How does a binder grip a surface where greasy side chains lie among charges of both signs? This site on a bacterial CoA-binding domain-containing protein mixes valine and isoleucine with glutamate, arginine and lysine, across helices and loops. Covering the nonpolar groups tends to pay, but any polar group stripped of water needs a new partner.

The target: MDDEQIRQILQQYRYVAIVGLSPKEDRPSFQVAQFLKDHGYHIVPVHPQAQTILGEKVYPRLEDIPFAIDIVDVFRRPEDTPAVAESAVRIGAKVLWLQLGIQNEIARSIAETGGLQVIEDRCMKIEYRRLLG

The starting binder, a nanobody: QLQLVETGGGLVKPGGSLRLSCVVSGFTVSLHLMAWVRQAPGKELEWVSSIFVIIGRTYYEDSVKGRFTISTDNAKNTLYLQMSSLKPEDTAVYYCARARGIGDHGEYQHWGQGTQVTVSS

Predicted structure:
């Protein structure tokens, strides 16, 4: 995926589900989520246990979110990402975004076959600053 | 050019069975999320069933579970809907479609002209 495609994704979409979002402020997932919220994105935390993160209601699963999601932004181990890709397809998301250090051929294949664009091993915050900032 | 052609509809009595077929050209059925949707006269489009071959999953709207079966034949690039225990409420035009999302999340990117199913005494 080239820079123009990534830039269009960041400009076009606003609803970002963040899978594996930690409530701990020093974790990369929290810092990226805070950045996105500060830059006009509607972040939707997905976490099995927490109730509120960054002032947003937390959903246990992607399928529990009662509105459309554009980007599924993933902070999970590579081996966990095929299941996340399946859920992203199921809810009709547009983009599967695997954060830094995260890539998986099976997750990519599932998402692309389900009609999603896939970004791997990139940080949404870094790409936003590099391409829009 | 993408083409989806539905066949197999007809008039059937309540309790009867039909098998709908959707022959696809221009893309490979097993490499996409596929769905059957229907529209009864004067009603909105209703999702019926989906199949996601790559992960081996099938999905059904609650009212058709146990009565309808979605499947594919990769060699024929064809999607099927086997319908049994048909009810008057199943009367509709049935469409096959390439989809994004399942059920209430469904968006249908390409679809055919449809085939009429009429369940009547």
């Amino acid at each position: 995926m080239d820079d123009e495609q990534i830039r269009q994704i960041l400009q076009q979409y606003r609803y970002v589900a963040i899978v594996g979002l930690s409530p701990k402020e020093d974790r990369p997932s929290f810092q990226v989520a805070q950045f996105l919220k500060d830059h006009g994105y509607h972040i939707v935390p997905v976490h099995p246990q927490a109730q509120t993160i960054l002032g947003e209601k937390v959903y246990p699963r992607l399928e529990d979110i009662p509105f459309a999601i554009d980007i599924v932004d993933v902070f999970r181990r590579p081996e966990d990402t095929p299941a996340v890709a399946e859920s992203a397809v199921r809810i009709g998301a547009k983009v599967l975004w695997l954060q830094l250090g995260i890539q998986n051929e099976i997750a990519r294949s599932i998402a692309e076959t389900g009609g999603l664009q896939v970004i791997e091993d990139r940080c949404m915050k870094i790409e936003y600053r590099r391409l829009l900032g | 050019q993408l083409q989806l052609v539905e066949t197999g509809g007809g008039l059937v009595k309540p309790g009867g069975s039909l098998r709908l077929s959707c022959v696809v050209s221009g893309f490979t059925v097993s490499l996409h999320l596929m769905a059957w949707v229907r529209q009864a006269p004067g009603k909105e489009l209703e999702w019926v069933s989906s199949i996601f071959v790559i992960i081996g999953r099938t999905y059904y709207e609650d009212s058709v579970k146990g009565r309808f079966t979605i499947s594919t034949d990769n060699a024929k690039n064809t999607l099927y809907l086997q319908m049994s225990s048909l009810k008057p409420e199943d009367t509709a035009v049935y469409y096959c479609a390439r989809a994004r999302g399942i059920g209430d999340h469904g968006e249908y990117q390409h679809w055919g002209q449809g085939t009429q199913v009429t369940v009547s005494s």

Residues are numbered sequentially along each chain, not by an antibody scheme, and the binding loops are CDR1, CDR2 and CDR3. All structures and outcomes here are computed, with no binding measurements behind them. Each mutant is built on, and compared with, the best so far: the working design.

## Position 105

The binder's His105, in CDR3, rests against the target's Ile91. If we change histidine 105 to glycine, is the complex more or less stable?

Prediction: Less stable. No reliable bound structure emerges. Glycine has no side chain to offer Ile91, and may also loosen the loop.

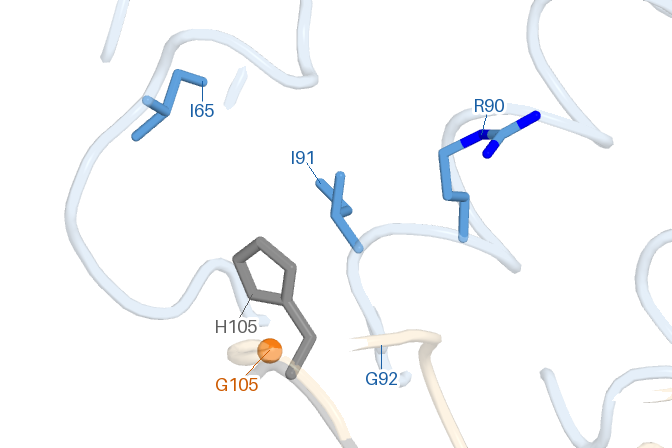
Histidine 105 to glycine near the target's Ile91, with the old residue gray, the new one orange and the target's residues blue. Here and below, any dashes link polar atoms that lie close in one sampled model; the text follows the consensus of the predictions, so the two can differ.

## Positions 31 and 52

Now change leucine 31 to lysine and phenylalanine 52 to arginine. Leu31, in CDR1, grazes the target's Thr113, while Phe52, in CDR2, covers the target's Val89, Ile110, Thr113 and Gly114. What does the pair do to affinity?

Prediction: It reduces it. The binder finds no convincing placement. Burying a charge in a largely nonpolar patch is a plausible cause, though the replacements come together.

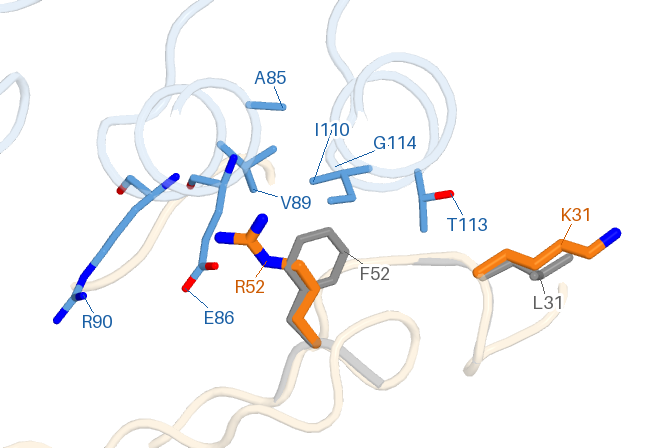
Phenylalanine 52 to arginine and leucine 31 to lysine, overlaid on the earlier pose by the target's Val89, Ile110 and Thr113.

## Positions 31 and 56

Take leucine 31 to lysine again, now with glycine 56 to asparagine in CDR2. Leu31 only brushes the target's Thr113, and Gly56 has no lasting contact. Is this an upgrade for binding?

Prediction: Yes, and both replacements enter the working design. The contacts are unchanged and do not explain the gain. Since Lys31 is tolerated here, suspicion for the previous result leans toward Arg52.

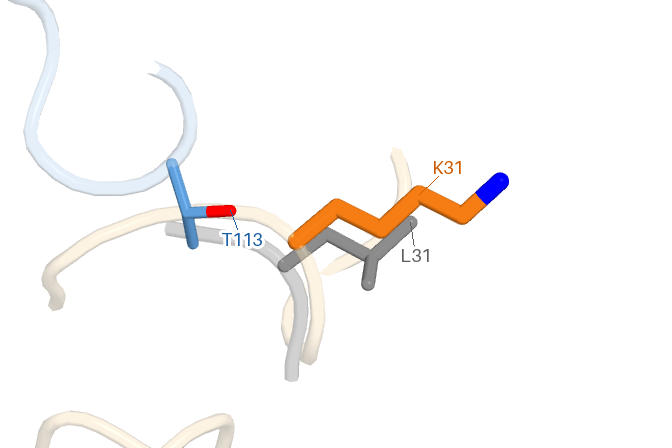
Leucine 31 to lysine beside the target's Thr113.

## Positions 100 and 107

In CDR3, Arg100 lies against the target's Gly92 and Lys94, bringing two positive charges close, while the binder's Glu107 forms a salt bridge with that lysine. With arginine 100 to glutamine and glutamate 107 to glutamine, is the complex more or less stable?

Prediction: More stable, so both stay. Each glutamine hydrogen-bonds to Lys94, and Gln100 also touches the target's Gly115 and bonds to its backbone. Relieved repulsion and new hydrogen bonds may together outweigh the lost salt bridge.

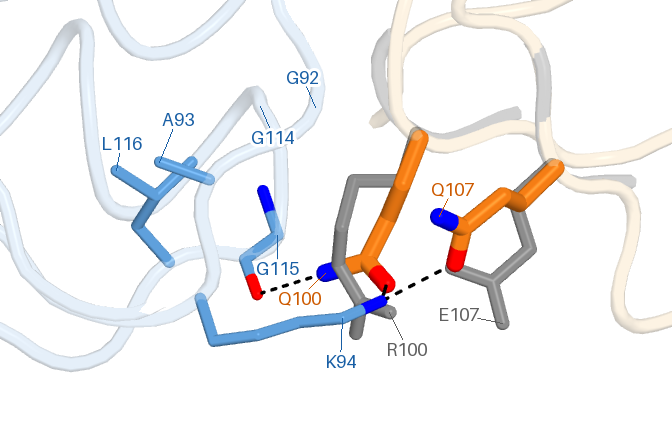
Arginine 100 and glutamate 107 to glutamine, around the target's Lys94 and Gly115.

## Position 105

The binder's His105 still leans on the target's Ile91. What does histidine 105 to valine do to affinity?

Prediction: It reduces it sharply. No dependable complex is modelled. Valine might seem a natural partner for isoleucine, but it may be too short, or its branching may strain the loop.

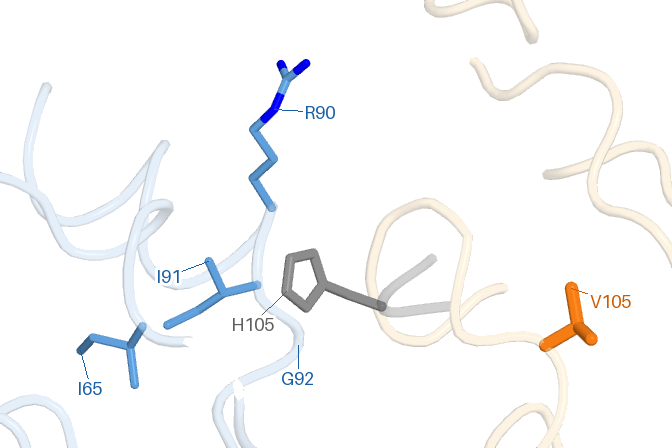
Histidine 105 to valine, overlaid on the earlier pose near the target's Ile65 and Ile91.

## Positions 55 and 105

Ile55, in CDR2, contacts the target's Glu86 and Ile110, and His105 meets the target's Ile91. Is isoleucine 55 to leucine, with histidine 105 to glutamate, an upgrade?

Prediction: No, a large downgrade. The binding arrangement becomes uncertain. The new acid may be repelled by the target's Glu63, or leucine may fit poorly; this mutant cannot separate the two.

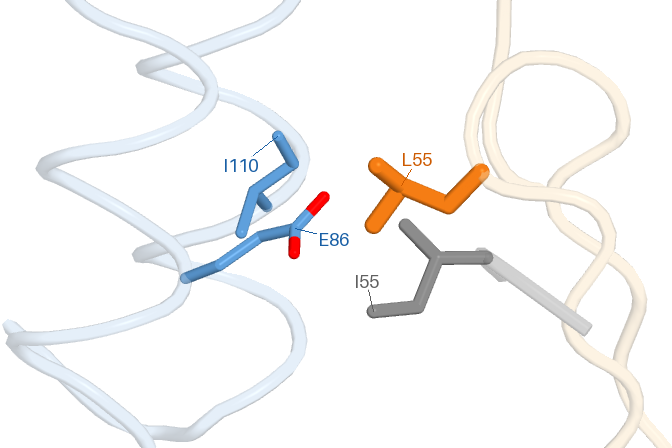
Isoleucine 55 to leucine beside the target's Glu86 and Ile110.

## Positions 30 and 52

Ser30, in CDR1, skims the target's Thr113, and Phe52 covers the patch around the target's Val89 and Ile110. Do serine 30 to aspartate and phenylalanine 52 to tyrosine make the complex more or less stable?

Prediction: Much less stable. No trustworthy pose remains. Either the added hydroxyl or the added charge could be losing water without gaining a partner.

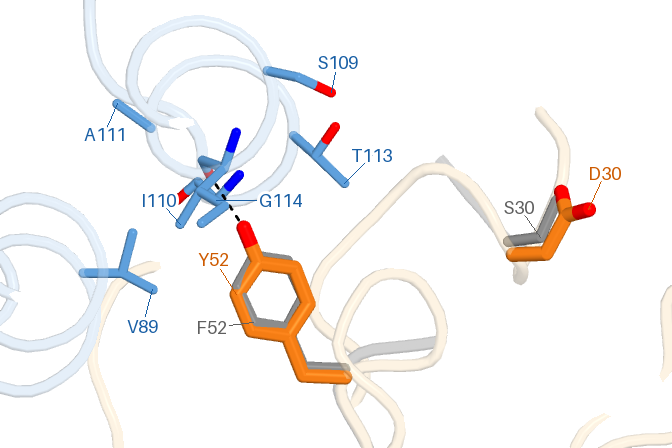
Phenylalanine 52 to tyrosine and serine 30 to aspartate, near the target's Val89, Ile110 and Thr113.

## Position 57

Arg57, in CDR2, makes a salt bridge with the target's Glu86. What happens to affinity on changing arginine 57 to leucine?

Prediction: It falls steeply. The binder has no well-defined placement. Leucine cannot pair with a carboxylate, which suggests that the salt bridge is an anchor.

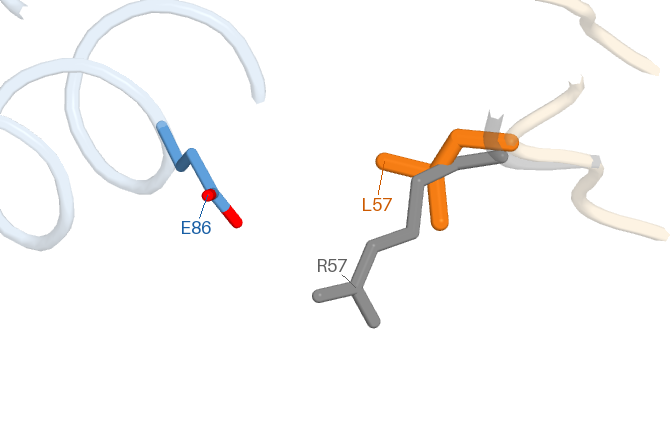
Arginine 57 to leucine, overlaid on the earlier pose by the target's Glu86.

## Position 52

The binder's Phe52 spans the target's Val89, Ile110, Thr113 and Gly114. Is phenylalanine 52 to leucine an upgrade?

Prediction: Yes, and it is carried forward. Leu52 contacts only Thr113, but the binder's Leu33 gains a backbone-to-backbone hydrogen bond with that threonine, and Arg57 settles against the target's Glu86. The binder's Gly101 loses its backbone bond to Val89. A smaller nonpolar side chain perhaps lets the loops seat better.

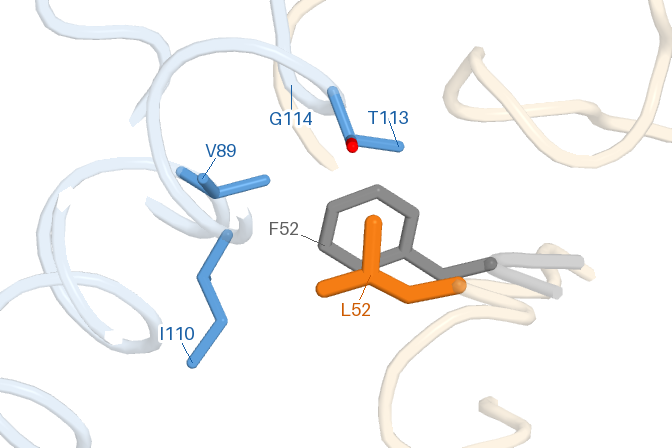
Phenylalanine 52 to leucine among the target's Val89, Ile110, Thr113 and Gly114.

## Position 59

Tyr59, in CDR2, hydrogen-bonds to the target's Glu86 and lies against its Arg90. If we change tyrosine 59 to tryptophan, is the complex more or less stable?

Prediction: Less stable. Trp59 keeps the Arg90 contact but loses the bond to Glu86, probably the decisive cost. A bond from the binder's Gln100 to the target's Lys94, by now absent from the working design, returns without making up the difference.

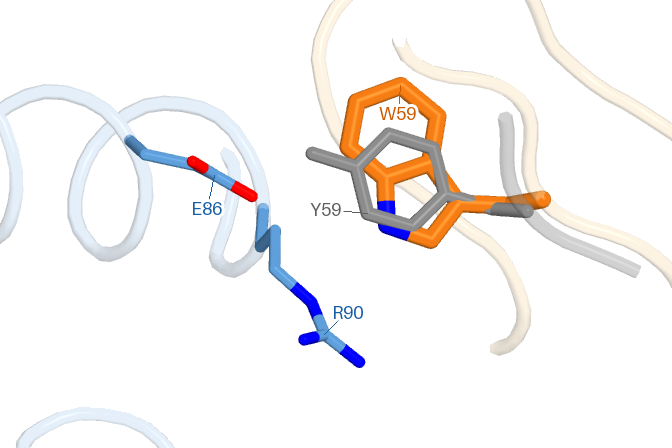
Tyrosine 59 to tryptophan beside the target's Glu86 and Arg90.

## Position 31

The binder's Lys31 makes only glancing contact with the target's Thr113. What does lysine 31 to tryptophan do to affinity?

Prediction: It greatly reduces it. No credible bound structure results. So light a contact does not explain the loss, though the bulky ring may lack room where leucine and lysine fit.

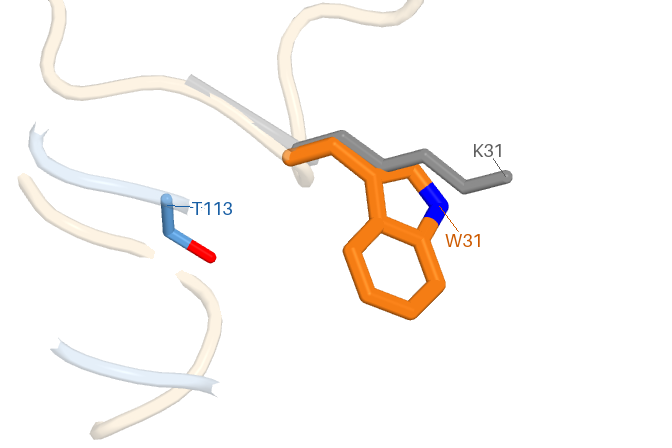
Lysine 31 to tryptophan, overlaid on the earlier pose near the target's Thr113.

## Position 57

The binder's Arg57 now both presses against the target's Glu86 and pairs with its charge. Is arginine 57 to tyrosine an upgrade?

Prediction: No, a severe downgrade. Tyr57 still touches Glu86, but without a salt bridge. The binder's Ile54 and Ile55 also lose contact with the target's Ser109 and Glu86, respectively. As with leucine, the missing positive charge is the likely problem.

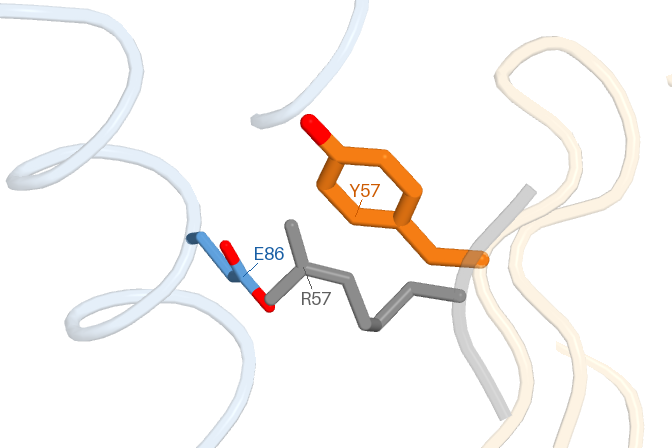
Arginine 57 to tyrosine beside the target's Glu86.

## Position 105

Return to the binder's His105, against the target's Ile91. Does histidine 105 to arginine leave the complex more or less stable?

Prediction: More stable, and Arg105 joins the working design. It keeps the Ile91 contact and hydrogen-bonds to the backbone of the target's Glu63 and Ile65. Its long stem and donor-rich tip apparently do what glycine, valine and glutamate cannot.

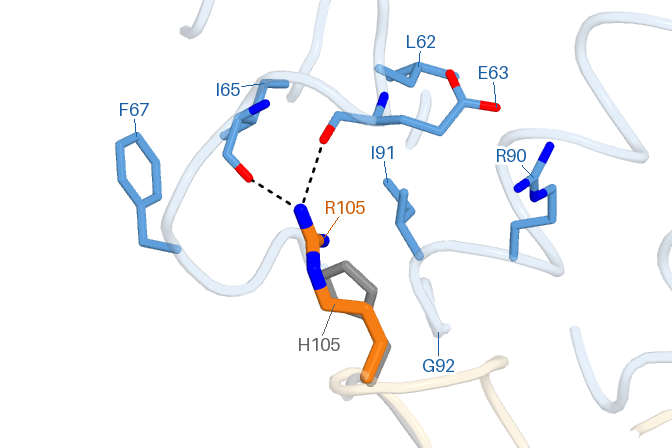
Histidine 105 to arginine near the target's Glu63, Ile65 and Ile91.

## Positions 33 and 101

Leu33, in CDR1, shares a backbone hydrogen bond with the target's Thr113, and Gly101, in CDR3, lightly brushes the target's Val89, Arg90 and Gly92. What do leucine 33 to isoleucine and glycine 101 to tyrosine do to affinity?

Prediction: They cut it drastically. The model cannot place the binder reliably. Tyrosine may clash where glycine fits, or isoleucine's branching may disturb the backbone bond.

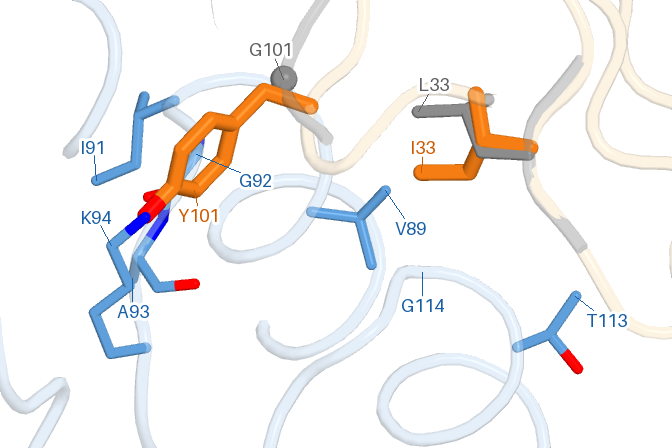
Glycine 101 to tyrosine and leucine 33 to isoleucine, overlaid on the earlier pose by the target's Val89, Gly92 and Thr113.

## Positions 102 and 105

Ile102, in CDR3, rests on the target's Arg90 and bonds to it backbone to backbone, while Arg105 engages the target's Glu63, Ile65 and Ile91. Is isoleucine 102 to tyrosine, with arginine 105 to phenylalanine, an upgrade?

Prediction: No, a downgrade. Tyr102 keeps both Arg90 interactions, and Phe105 touches Glu63, Arg90 and Ile91 without hydrogen bonds. Gly101 regains its bond to the target's Val89, but the binder's Ile54 and Arg57 lose some packing. Losing arginine's hydrogen bonds may matter, though neither replacement is tested alone.

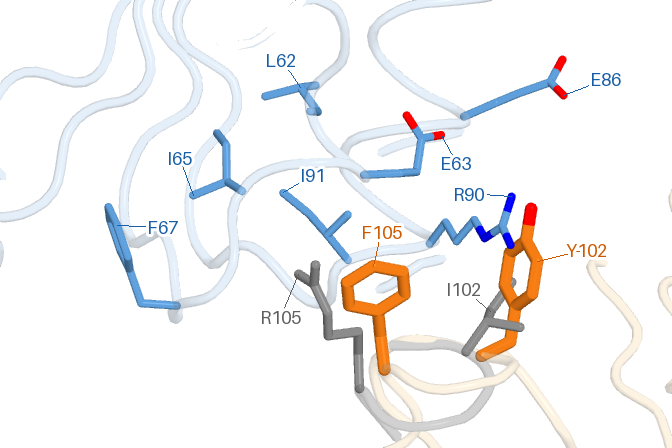
Arginine 105 to phenylalanine and isoleucine 102 to tyrosine, near the target's Glu63, Arg90 and Ile91.

## Position 54

Ile54, in CDR2, lies along a target helix at Ser109, Ile110 and Thr113. With isoleucine 54 to serine, is the complex more or less stable?

Prediction: Less stable. Ser54 touches Thr113 and hydrogen-bonds to it, but no longer reaches Ser109 or Ile110. The new bond seems a poor trade for nonpolar coverage.

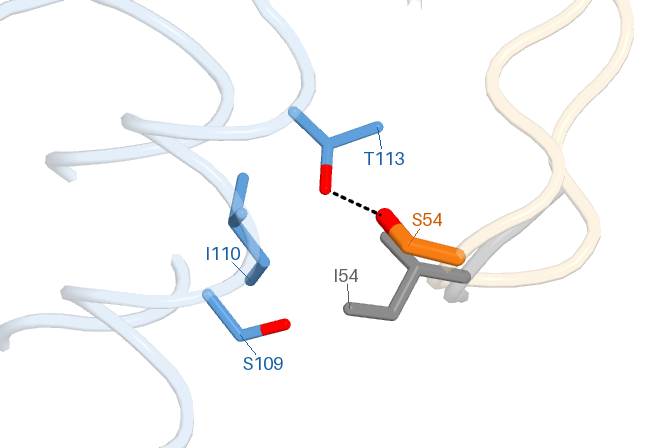
Isoleucine 54 to serine beside the target's Ser109, Ile110 and Thr113.

## Positions 32 and 59

His32, in CDR1, just reaches the target's Thr113, while Tyr59 bonds to the target's Glu86 and leans on its Arg90. What do histidine 32 to threonine and tyrosine 59 to lysine do to affinity?

Prediction: They reduce it heavily. Thr32 keeps the faint contact, but Lys59 misses Glu86 and hardly meets Arg90, and the binder's Ile54 and Arg57 lose some packing. Repulsion between the lysine and Arg90 is plausible, although Thr32 may contribute.

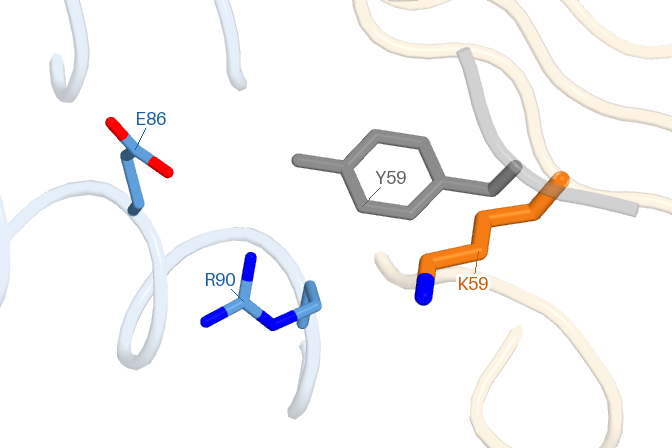
Tyrosine 59 to lysine near the target's Glu86 and Arg90.

## Position 59

The working design retains Tyr59, bridging the target's Glu86 and Arg90. Is tyrosine 59 to histidine an upgrade?

Prediction: No, a downgrade. His59 makes no bond to Glu86 and only grazes Arg90. Its smaller ring probably lacks the reach to serve both.

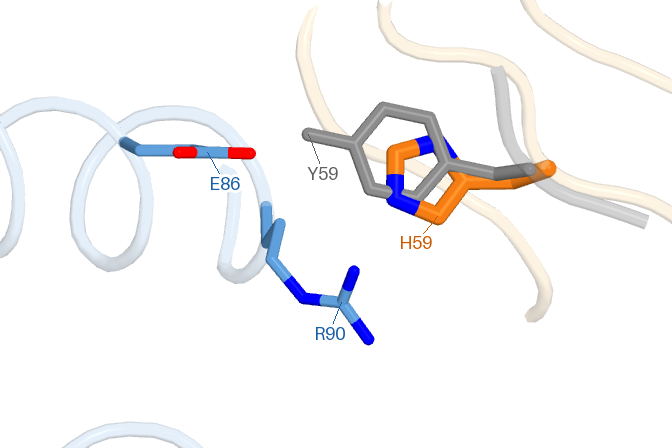
Tyrosine 59 to histidine near the target's Glu86 and Arg90.

## What the target asks for

The best design of the series differs from the start by Lys31, Leu52, Asn56, Gln100, Arg105 and Gln107. It is predicted to bind far better, with a confidently modelled interface.

Its sequence: QLQLVETGGGLVKPGGSLRLSCVVSGFTVSKHLMAWVRQAPGKELEWVSSILVIINRTYYEDSVKGRFTISTDNAKNTLYLQMSSLKPEDTAVYYCARAQGIGDRGQYQHWGQGTQVTVSS

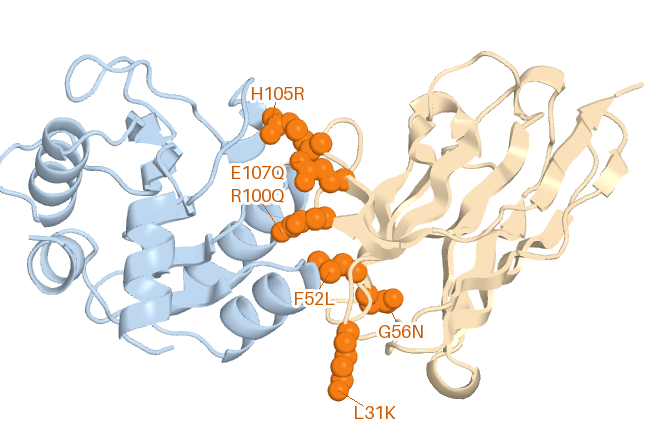
The whole final complex, with the target pale blue, the binder pale orange and the side chains that differ from the start as orange spheres.

In CDR2, the predictions favor arginine at 57 to pair with the target's Glu86, and tyrosine at 59 to bond to that acid while resting on the target's Arg90. Against the target's helix around Ile110 and Thr113, they favor medium-sized nonpolar side chains: Leu52, Ile54 and, less certainly, Ile55.

In CDR3, they favor a long hydrogen-bond donor at 105, with arginine crossing the target's Ile91 to reach loop backbone, and a pair of neutral glutamines at 100 and 107 near the target's Gly115 and Lys94. Backbone bonds from the binder's Leu33 and Ile102 to the target's Thr113 and Arg90 complete the modelled interface.

The predictions discourage removing the charge at 57, replacing tyrosine at 59, shortening 54 or 105, and putting a bulky ring at 31. On the weaker evidence of paired replacements, they also discourage polar groups at 52, an acid at 105 and bulk at 101.